# Designing a minibinder against an SRPBCC family protein

The target is an SRPBCC family protein from unclassified Chloroflexota.

Target sequence: MSQTVGGQDDGQVLRAHIDQFVRAPIERVYAAYVDPALMPKWMGIKAVTNVSGPLDRPGSTFVEVVYGPYRPRSEVLAAEPPVLHDMGGRGPVGIGWRWTTRFAVKDEGTEITFDEEVRFPAGLISGLLRRSQEGGRMERGARALLAKFAELVEAGET

Starting binder sequence: DDDDDDDDDDLTREEALLIVVAQIGRDSGVFDPKKNGKEAAEAFKDYVENDADDDTKELVEEIIEKLGLKDVDELVERLKKFYEEYDELDQ

Predicted starting complex, target first:
Amino acid sequence: MSQTVGGQDDGQVLRAHIDQFVRAPIERVYAAYVDPALMPKWMGIKAVTNVSGPLDRPGSTFVEVVYGPYRPRSEVLAAEPPVLHDMGGRGPVGIGWRWTTRFAVKDEGTEITFDEEVRFPAGLISGLLRRSQEGGRMERGARALLAKFAELVEAGET
Amino acid sequence: DDDDDDDDDDLTREEALLIVVAQIGRDSGVFDPKKNGKEAAEAFKDYVENDADDDTKELVEEIIEKLGLKDVDELVERLKKFYEEYDELDQ
Repeated sequence: MSQTVGGQDDGQVLRAHIDQFVRAPIERVYAAYVDPALMPKWMGIKAVTNVSGPLDRPGSTFVEVVYGPYRPRSEVLAAEPPVLHDMGGRGPVGIGWRWTTRFAVKDEGTEITFDEEVRFPAGLISGLLRRSQEGGRMERGARALLAKFAELVEAGET
Repeated sequence: DDDDDDDDDDLTREEALLIVVAQIGRDSGVFDPKKNGKEAAEAFKDYVENDADDDTKELVEEIIEKLGLKDVDELVERLKKFYEEYDELDQ
């Protein structure tokens, strides 16, 4: 079985793969990544509410406050502190999204490998949303978020 | 039951289209949901008019048409109202 390397679209699923270095110890990077108080500072959301439990524990859920009636619920699907965090949920118009994030000690800091997968159901409006993400736009968005996260952690504002 | 996405995802067609617009602005990096709706709407207008690529401009125009609006200015005003209606942003 052969695999295409990163960025390949396969119809109704879009994927992005990002590597990001953070100049901080792995335990601090991981703790910041799963801290609901910090998520609004880097994830492009207004707030996190209704946190059901620690976000480094599988099964914990939270609600993202984004725009208007769009208040998605997200769930931690897997977590192995400080090396793995896997979460996902529903986006608008029936899309499904998943972030799988791995952390490894590298040099004097932490290397993050981040994989985003978004599944788009059939439909006119979900198709418009998918078009807004094609052409490398989803990957550029993910890079911007992770760059902001790295800046946040490196500035010591955790 | 077996249909866990319908109860929480009961959006009108207009709301769903406005959320796509909001997502475009968020993904571009110029749309900051922490800003008041007026500032966010002006940033989106500037992005669409001056920085967005042709594919994004065409998509926005298609959404404007599906919303029954005249232009980007009307879209921006509708987005601002949508934002303020459901969030506690500055007036």

All structures here are models, and the binding effects estimated from them have not been tested by experiment.

## Helix 1 and the loop that follows

What happens to the starting binder with Gln23His and Ile24Leu, where Gln23 rests against target Leu129 and Ile24 against target Ser132?

Computed binding goes down sharply, so the starting design remains the parent. Both contacts persist and His23 hydrogen-bonds to target Tyr67, but binder Arg26 loses target Met43 and Tyr67, and binder Ile19 loses target Pro92. The new shapes may unsettle their neighbors.

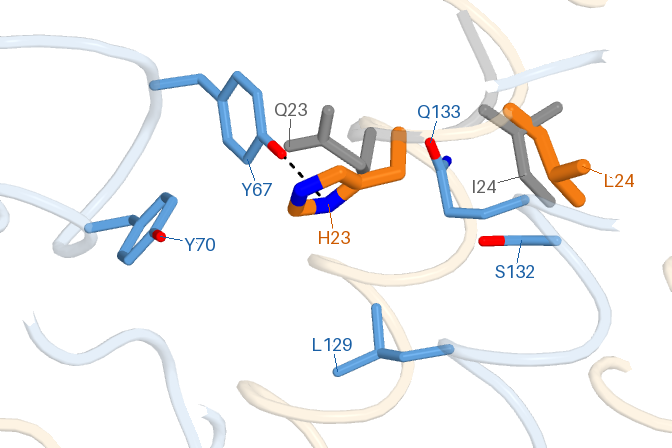
Gln23His and Ile24Leu near target Tyr67, Leu129 and Ser132, with old side chains gray, new ones orange and target residues blue. These views use one predicted model apiece and draw its polar contacts as dashes; the text goes by what most predictions agree on, which may be fewer bonds.

How do Asp6Glu, Arg26Tyr, Phe31Tyr and Lys81Glu fare? Binder Arg26 hydrogen-bonds to the target backbone at Met43 and Gly44 and, like Phe31, touches target Tyr67. Positions 6 and 81 make no lasting contact.

This design outperforms the parent in silico and replaces it. Both tyrosines touch target Tyr67 and hydrogen-bond to the target backbone, Tyr26 at Met43 and Tyr31 at Val66. A ring tipped with a hydroxyl probably suits these loops by combining packing with backbone bonding, though neither mutation is tested alone.

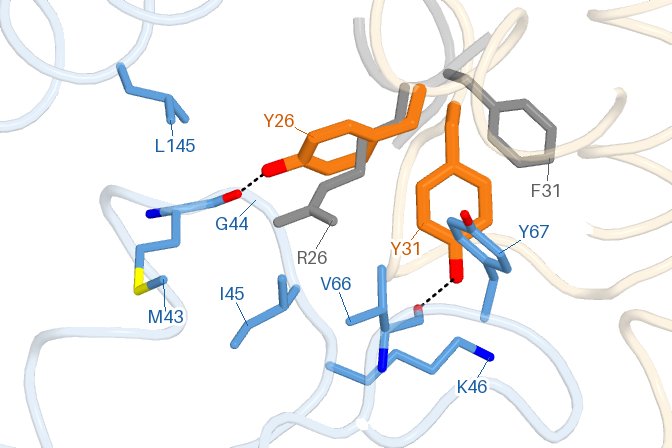
Arg26Tyr and Phe31Tyr beside target Met43, Gly44, Val66 and Tyr67.

What follows from Ile19Met and Tyr31Leu? Binder Ile19 lies against target Tyr67 and Pro92, while Tyr31 engages target Val66 and Tyr67.

Predicted binding is reduced, and the parent stays. Met19 keeps only target Pro92, and Leu31 makes no stable contact. Losing the backbone bond and the packing around target Tyr67 is the likely cost.

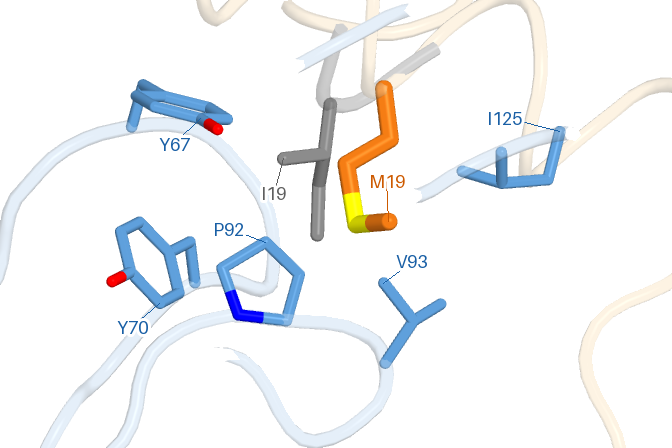
Ile19Met among target Tyr67, Tyr70 and Pro92.

## The edges of the interface

What do Asp5Glu, Glu6His, Arg13Phe and Asp53Tyr do together? Binder positions 5 and 6 have no regular partner, Arg13 grazes target Leu124 and Ile125, and Asp53 forms a salt bridge with target Arg137.

Predicted binding is essentially unchanged, so the parent is kept. Phe13 settles against target Leu124 and Ile125, and Tyr53 against target Arg137 and Arg140. Binder Asp55 and Thr56 take up polar contacts with that Arg137, while binder Tyr83 loses target Tyr67. Gains and losses may cancel.

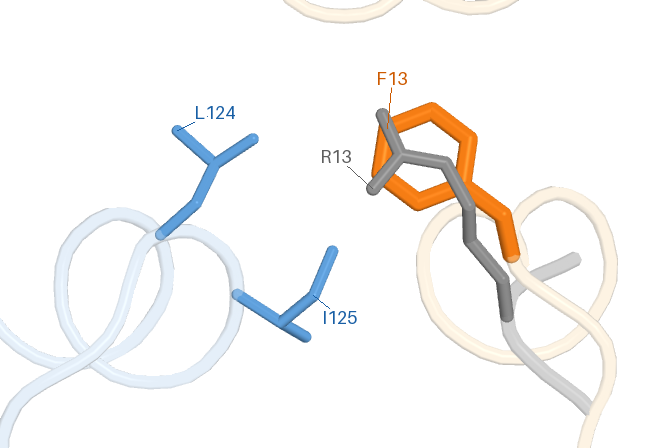
Arg13Phe next to target Leu124 and Ile125.

How does the parent respond to Arg13Gln and Tyr86Gln, given that Arg13 skims target Leu124 and Ile125 and Tyr86 touches target Gly68?

Computed binding holds about level, and neither mutation is retained. Gln13 remains marginal. Gln86 reaches target Lys46, Val65 and Tyr67 and hydrogen-bonds to the target backbone at Gly68. The contacts do not explain why this brings no gain.

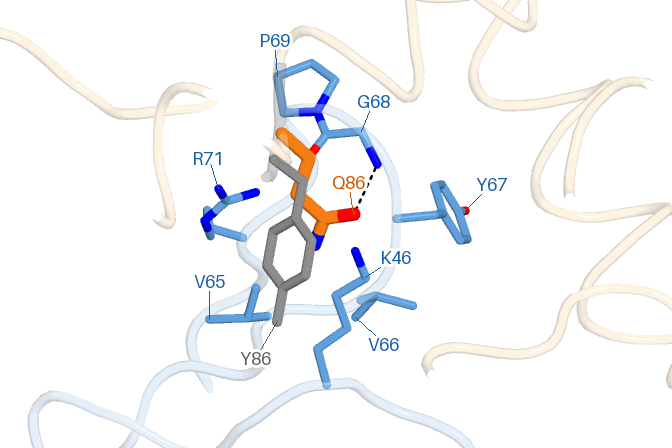
Tyr86Gln near target Lys46, Val65, Tyr67 and Gly68.

What about Glu6Asp, Tyr26Ile, Lys66Pro and Tyr86Trp? In the binder, Glu6 has no steady partner, Tyr26 engages target Met43 and Tyr67, Lys66 leans on target Leu124 and Leu128, and Tyr86 meets target Gly68.

The variant is predicted to bind worse and is dropped. Trp86 packs more broadly and bonds to the backbone of target Val66, but Ile26 loses the bond to target Met43 and Pro66 leaves both leucines. Proline may also distort helix 3.

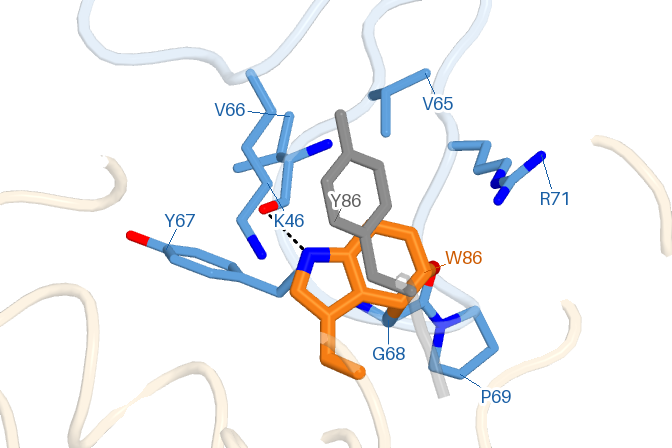
Tyr86Trp beside target Lys46, Val66, Tyr67 and Gly68.

## Helix 1, from the target's arginines to its hydrophobic patch

What is the effect of Asp27Ser and Ser28Glu, where binder Asp27 hydrogen-bonds to target Gln133 and Ser28 has no consistent contact?

The pair is predicted to boost binding, and this design becomes the parent. Ser27 keeps the hydrogen bond and touches target Arg137, while Glu28 forms salt bridges with target Arg137 and Arg140. Binder Asp53 gives up its bridge, and the backbone of binder Gln23 gains a bond to target Gln133. The negative charge seems better placed on a longer side chain that reaches both arginines, although the mutations are not separated.

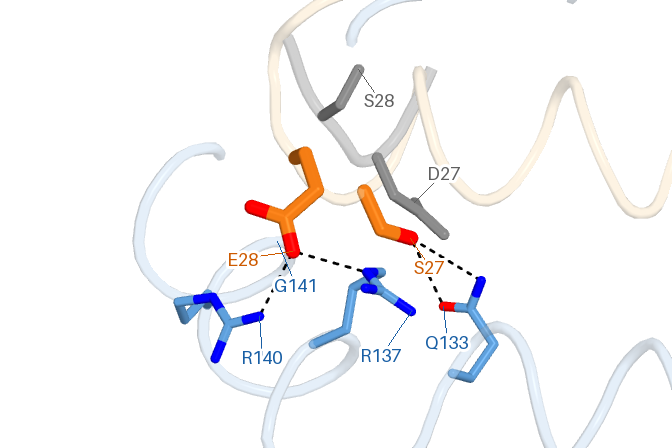
Asp27Ser and Ser28Glu with target Gln133, Arg137 and Arg140.

How does a round of Asp9Gly, Ala22Leu, Gln23Ser and Tyr26His turn out? Binder Asp9 has no stable contact, and Ala22 touches target Tyr67. Gln23 hydrogen-bonds to that tyrosine and touches target Leu129, while Tyr26 engages target Met43, Gly44 and Val66.

It underperforms in silico, leaving the parent in place. Leu22 adds target Val66, but Ser23 only brushes the target and His26 keeps just target Gly44. Binder Tyr31 also loses its backbone partner. The extra packing apparently cannot replace the missing hydrogen bonds.

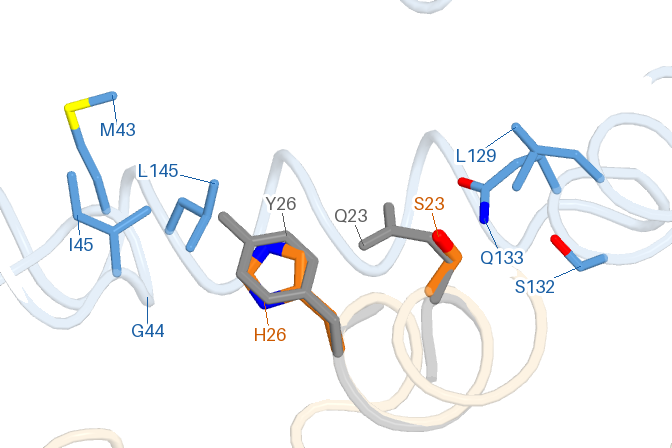
Tyr26His and Gln23Ser near target Met43, Gly44, Leu129 and Gln133.

Where do Asp9Glu, Val20Ile, Glu28Thr and Leu89Glu lead? Binder Val20 sits against target Leu128 and Leu129, Glu28 pairs with the target arginines, Leu89 grazes target Arg71, and Asp9 lacks a partner.

Predicted binding is greatly reduced, and the parent stands. Ile20 adds target Ile125, but positions 9, 28 and 89 hold no contact, and binder Leu11 leaves target Pro69 and Pro92. Losing the Glu28 salt bridges is a plausible cause, perhaps compounded by extra bulk at position 20.

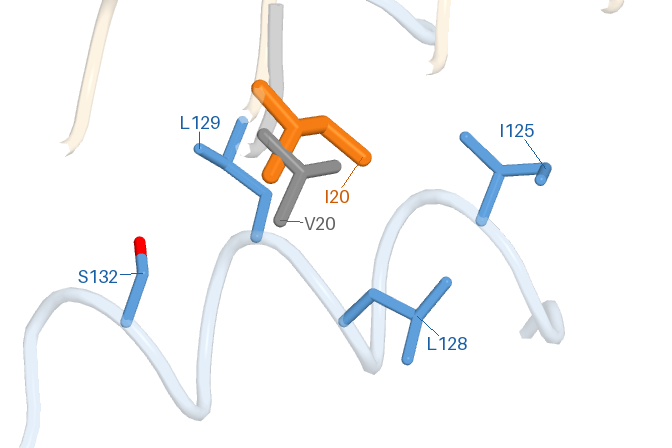
Val20Ile among target Ile125, Leu128 and Leu129.

## Around the target's Tyr67 loop

What comes of Asp1Ser and Phe82Asn? Binder Asp1 makes no lasting contact, whereas Phe82 covers target Tyr67, Gly68 and Pro69.

Computed binding goes down, so both are discarded. Ser1 stays unengaged, Asn82 scarcely reaches the loop, and binder Gln23 moves its hydrogen bond from target Tyr67 to Tyr70. A small polar amide probably cannot cover this surface as the ring does.

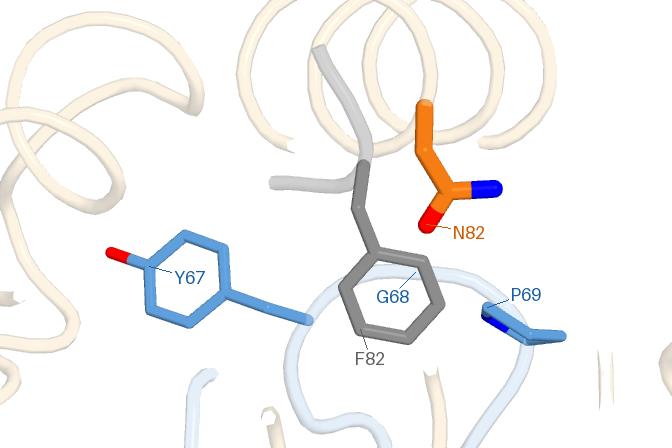
Phe82Asn beside target Tyr67, Gly68 and Pro69.

What if the mutations are Gln23Ala and Lys34Phe? Binder Gln23 spans target Tyr67, Leu129 and Gln133, while Lys34 has no regular partner.

They are predicted to diminish binding and are not kept. Ala23 hardly meets the target, and Phe34 only skims target Lys46. Binder Tyr26 and Tyr31 both lose target Val66, suggesting that glutamine helps seat its neighbors.

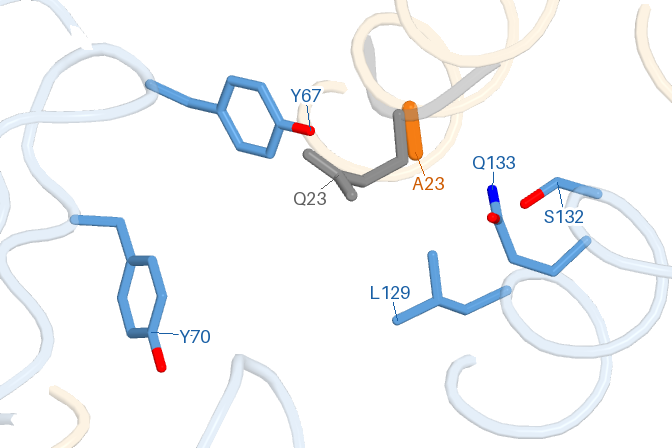
Gln23Ala with target Tyr67, Leu129 and Gln133.

How do Gln23Ser and Tyr83Ile compare with the parent, in which both residues touch target Tyr67 and Gln23 also hydrogen-bonds to it?

This variant is predicted to bind much worse and is set aside. Ser23 holds target Tyr67 only through its own backbone, Ile83 loses contact, and binder Tyr26 and Tyr31 again release target Val66. Stripping packing from that tyrosine at both positions may explain the size of the drop.

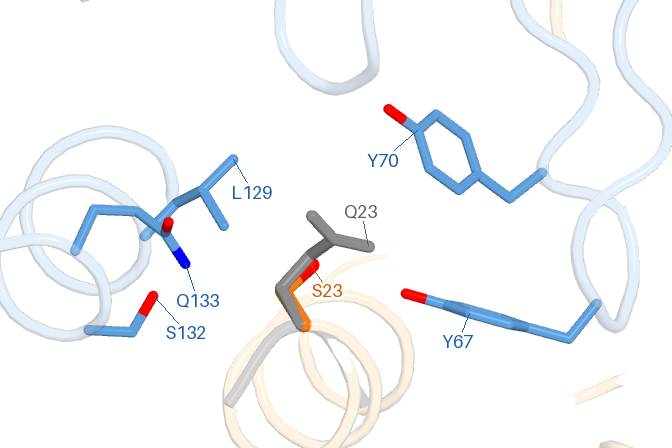
Gln23Ser near target Tyr67, Tyr70 and Leu129.

What results from Ala22Gly and Lys34Phe, where binder Ala22 rests on target Tyr67 and Lys34 is unengaged?

The pair underperforms in silico, and the parent carries on. Gly22 loses its contact, and Phe34 merely brushes target Tyr67. Alanine's methyl group likely supplies close packing, and glycine may also loosen the helix.

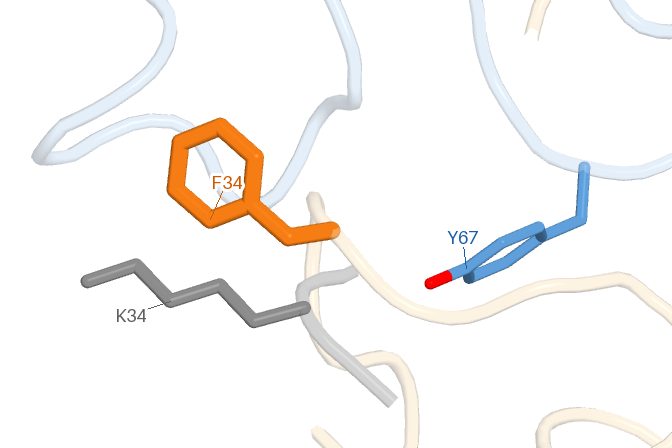
Lys34Phe and target Tyr67.

## Between the target's loop and helices

How does the design fare with Gln23Asn, Glu28Asp, Tyr31Phe and Glu81Lys? In the binder, Gln23 bonds to target Tyr67, Glu28 to target Arg137 and Arg140, and Tyr31 to the backbone of target Val66. Glu81 has no steady contact.

Computed binding goes down steeply, so the parent remains. Asn23 bonds to target Ser132 instead, Asp28 bridges only target Arg140, and Phe31 still touches target Tyr67 but lacks the bonding hydroxyl. Even conservative mutations seem costly together when they shorten reach and remove a donor.

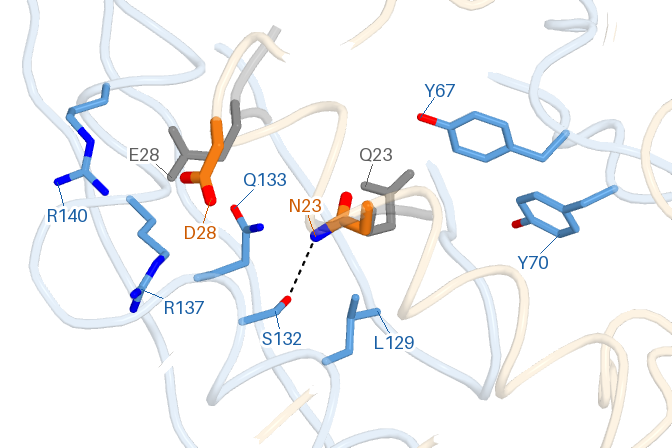
Gln23Asn and Glu28Asp with target Tyr67, Ser132, Arg137 and Arg140.

What do Val20Ile, Gln23Asp, Glu28Ala and Tyr31Leu produce? Binder Val20 contacts target Leu128 and Leu129, Gln23 and Tyr31 engage the target's Tyr67 loop, and Glu28 holds the target arginines.

The design underperforms by a wide margin in silico and is not adopted. The binder shifts on the target. Ile20 adds target Ile125, but Asp23 bonds only to target Gln133, and Ala28 and Leu31 disengage. Removing several anchors at once probably allows the shift.

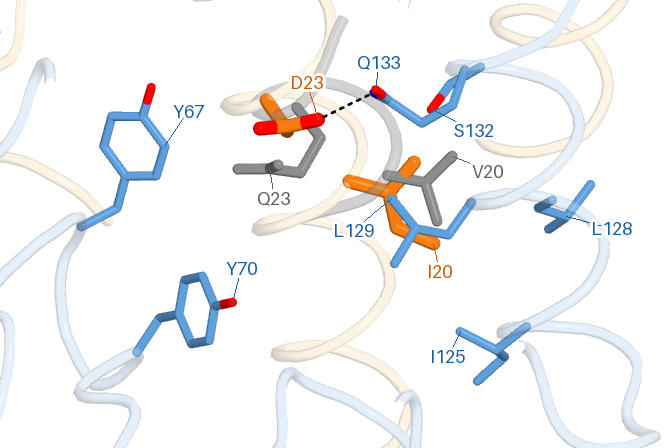
Gln23Asp and Val20Ile near target Tyr67, Ile125, Leu129 and Gln133.

## The interface as a whole

The best design by predicted binding comes from round seven and carries Asp6Glu, Arg26Tyr, Asp27Ser, Ser28Glu, Phe31Tyr and Lys81Glu. Its interface is modeled with confidence.

Final binder sequence: DDDDDEDDDDLTREEALLIVVAQIGYSEGVYDPKKNGKEAAEAFKDYVENDADDDTKELVEEIIEKLGLKDVDELVERLKEFYEEYDELDQ

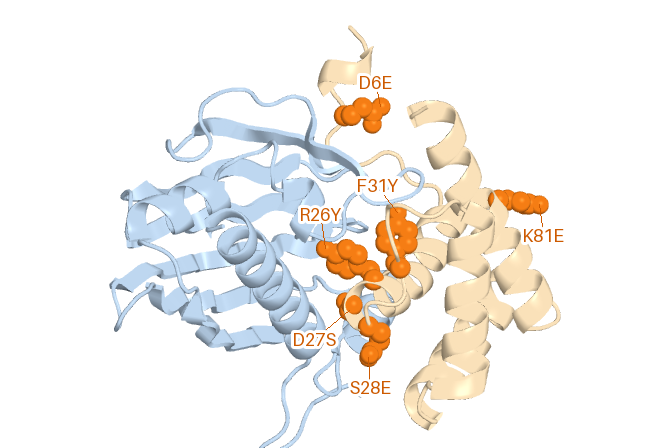
The final complex, with the target pale blue, the binder pale orange and side chains that differ from the start as orange spheres.

The predictions favor a binder that surrounds target Tyr67 using Ala22, Gln23 and aromatic rings at positions 31, 82 and 83. Glutamine at binder position 23 links that tyrosine to target Leu129, and every variant with His, Ser, Ala, Asn or Asp there is predicted to bind worse. Tyrosines are favored at binder positions 26 and 31 for bonding to the target backbone, as is Ser27 with Glu28 facing target Gln133, Arg137 and Arg140. Nonpolar binder residues Ala16, Leu17, Val20 and Leu59 cover the target's Ile125, Leu128 and Leu129 patch.

The predictions disfavor shortening the polar anchors at 23 and 28, removing those rings, or placing glycine at 22 or proline at 66, and extra contacts at binder positions 13 and 86 bring no evident benefit. Because every round combines mutations, these preferences for single positions remain inferences.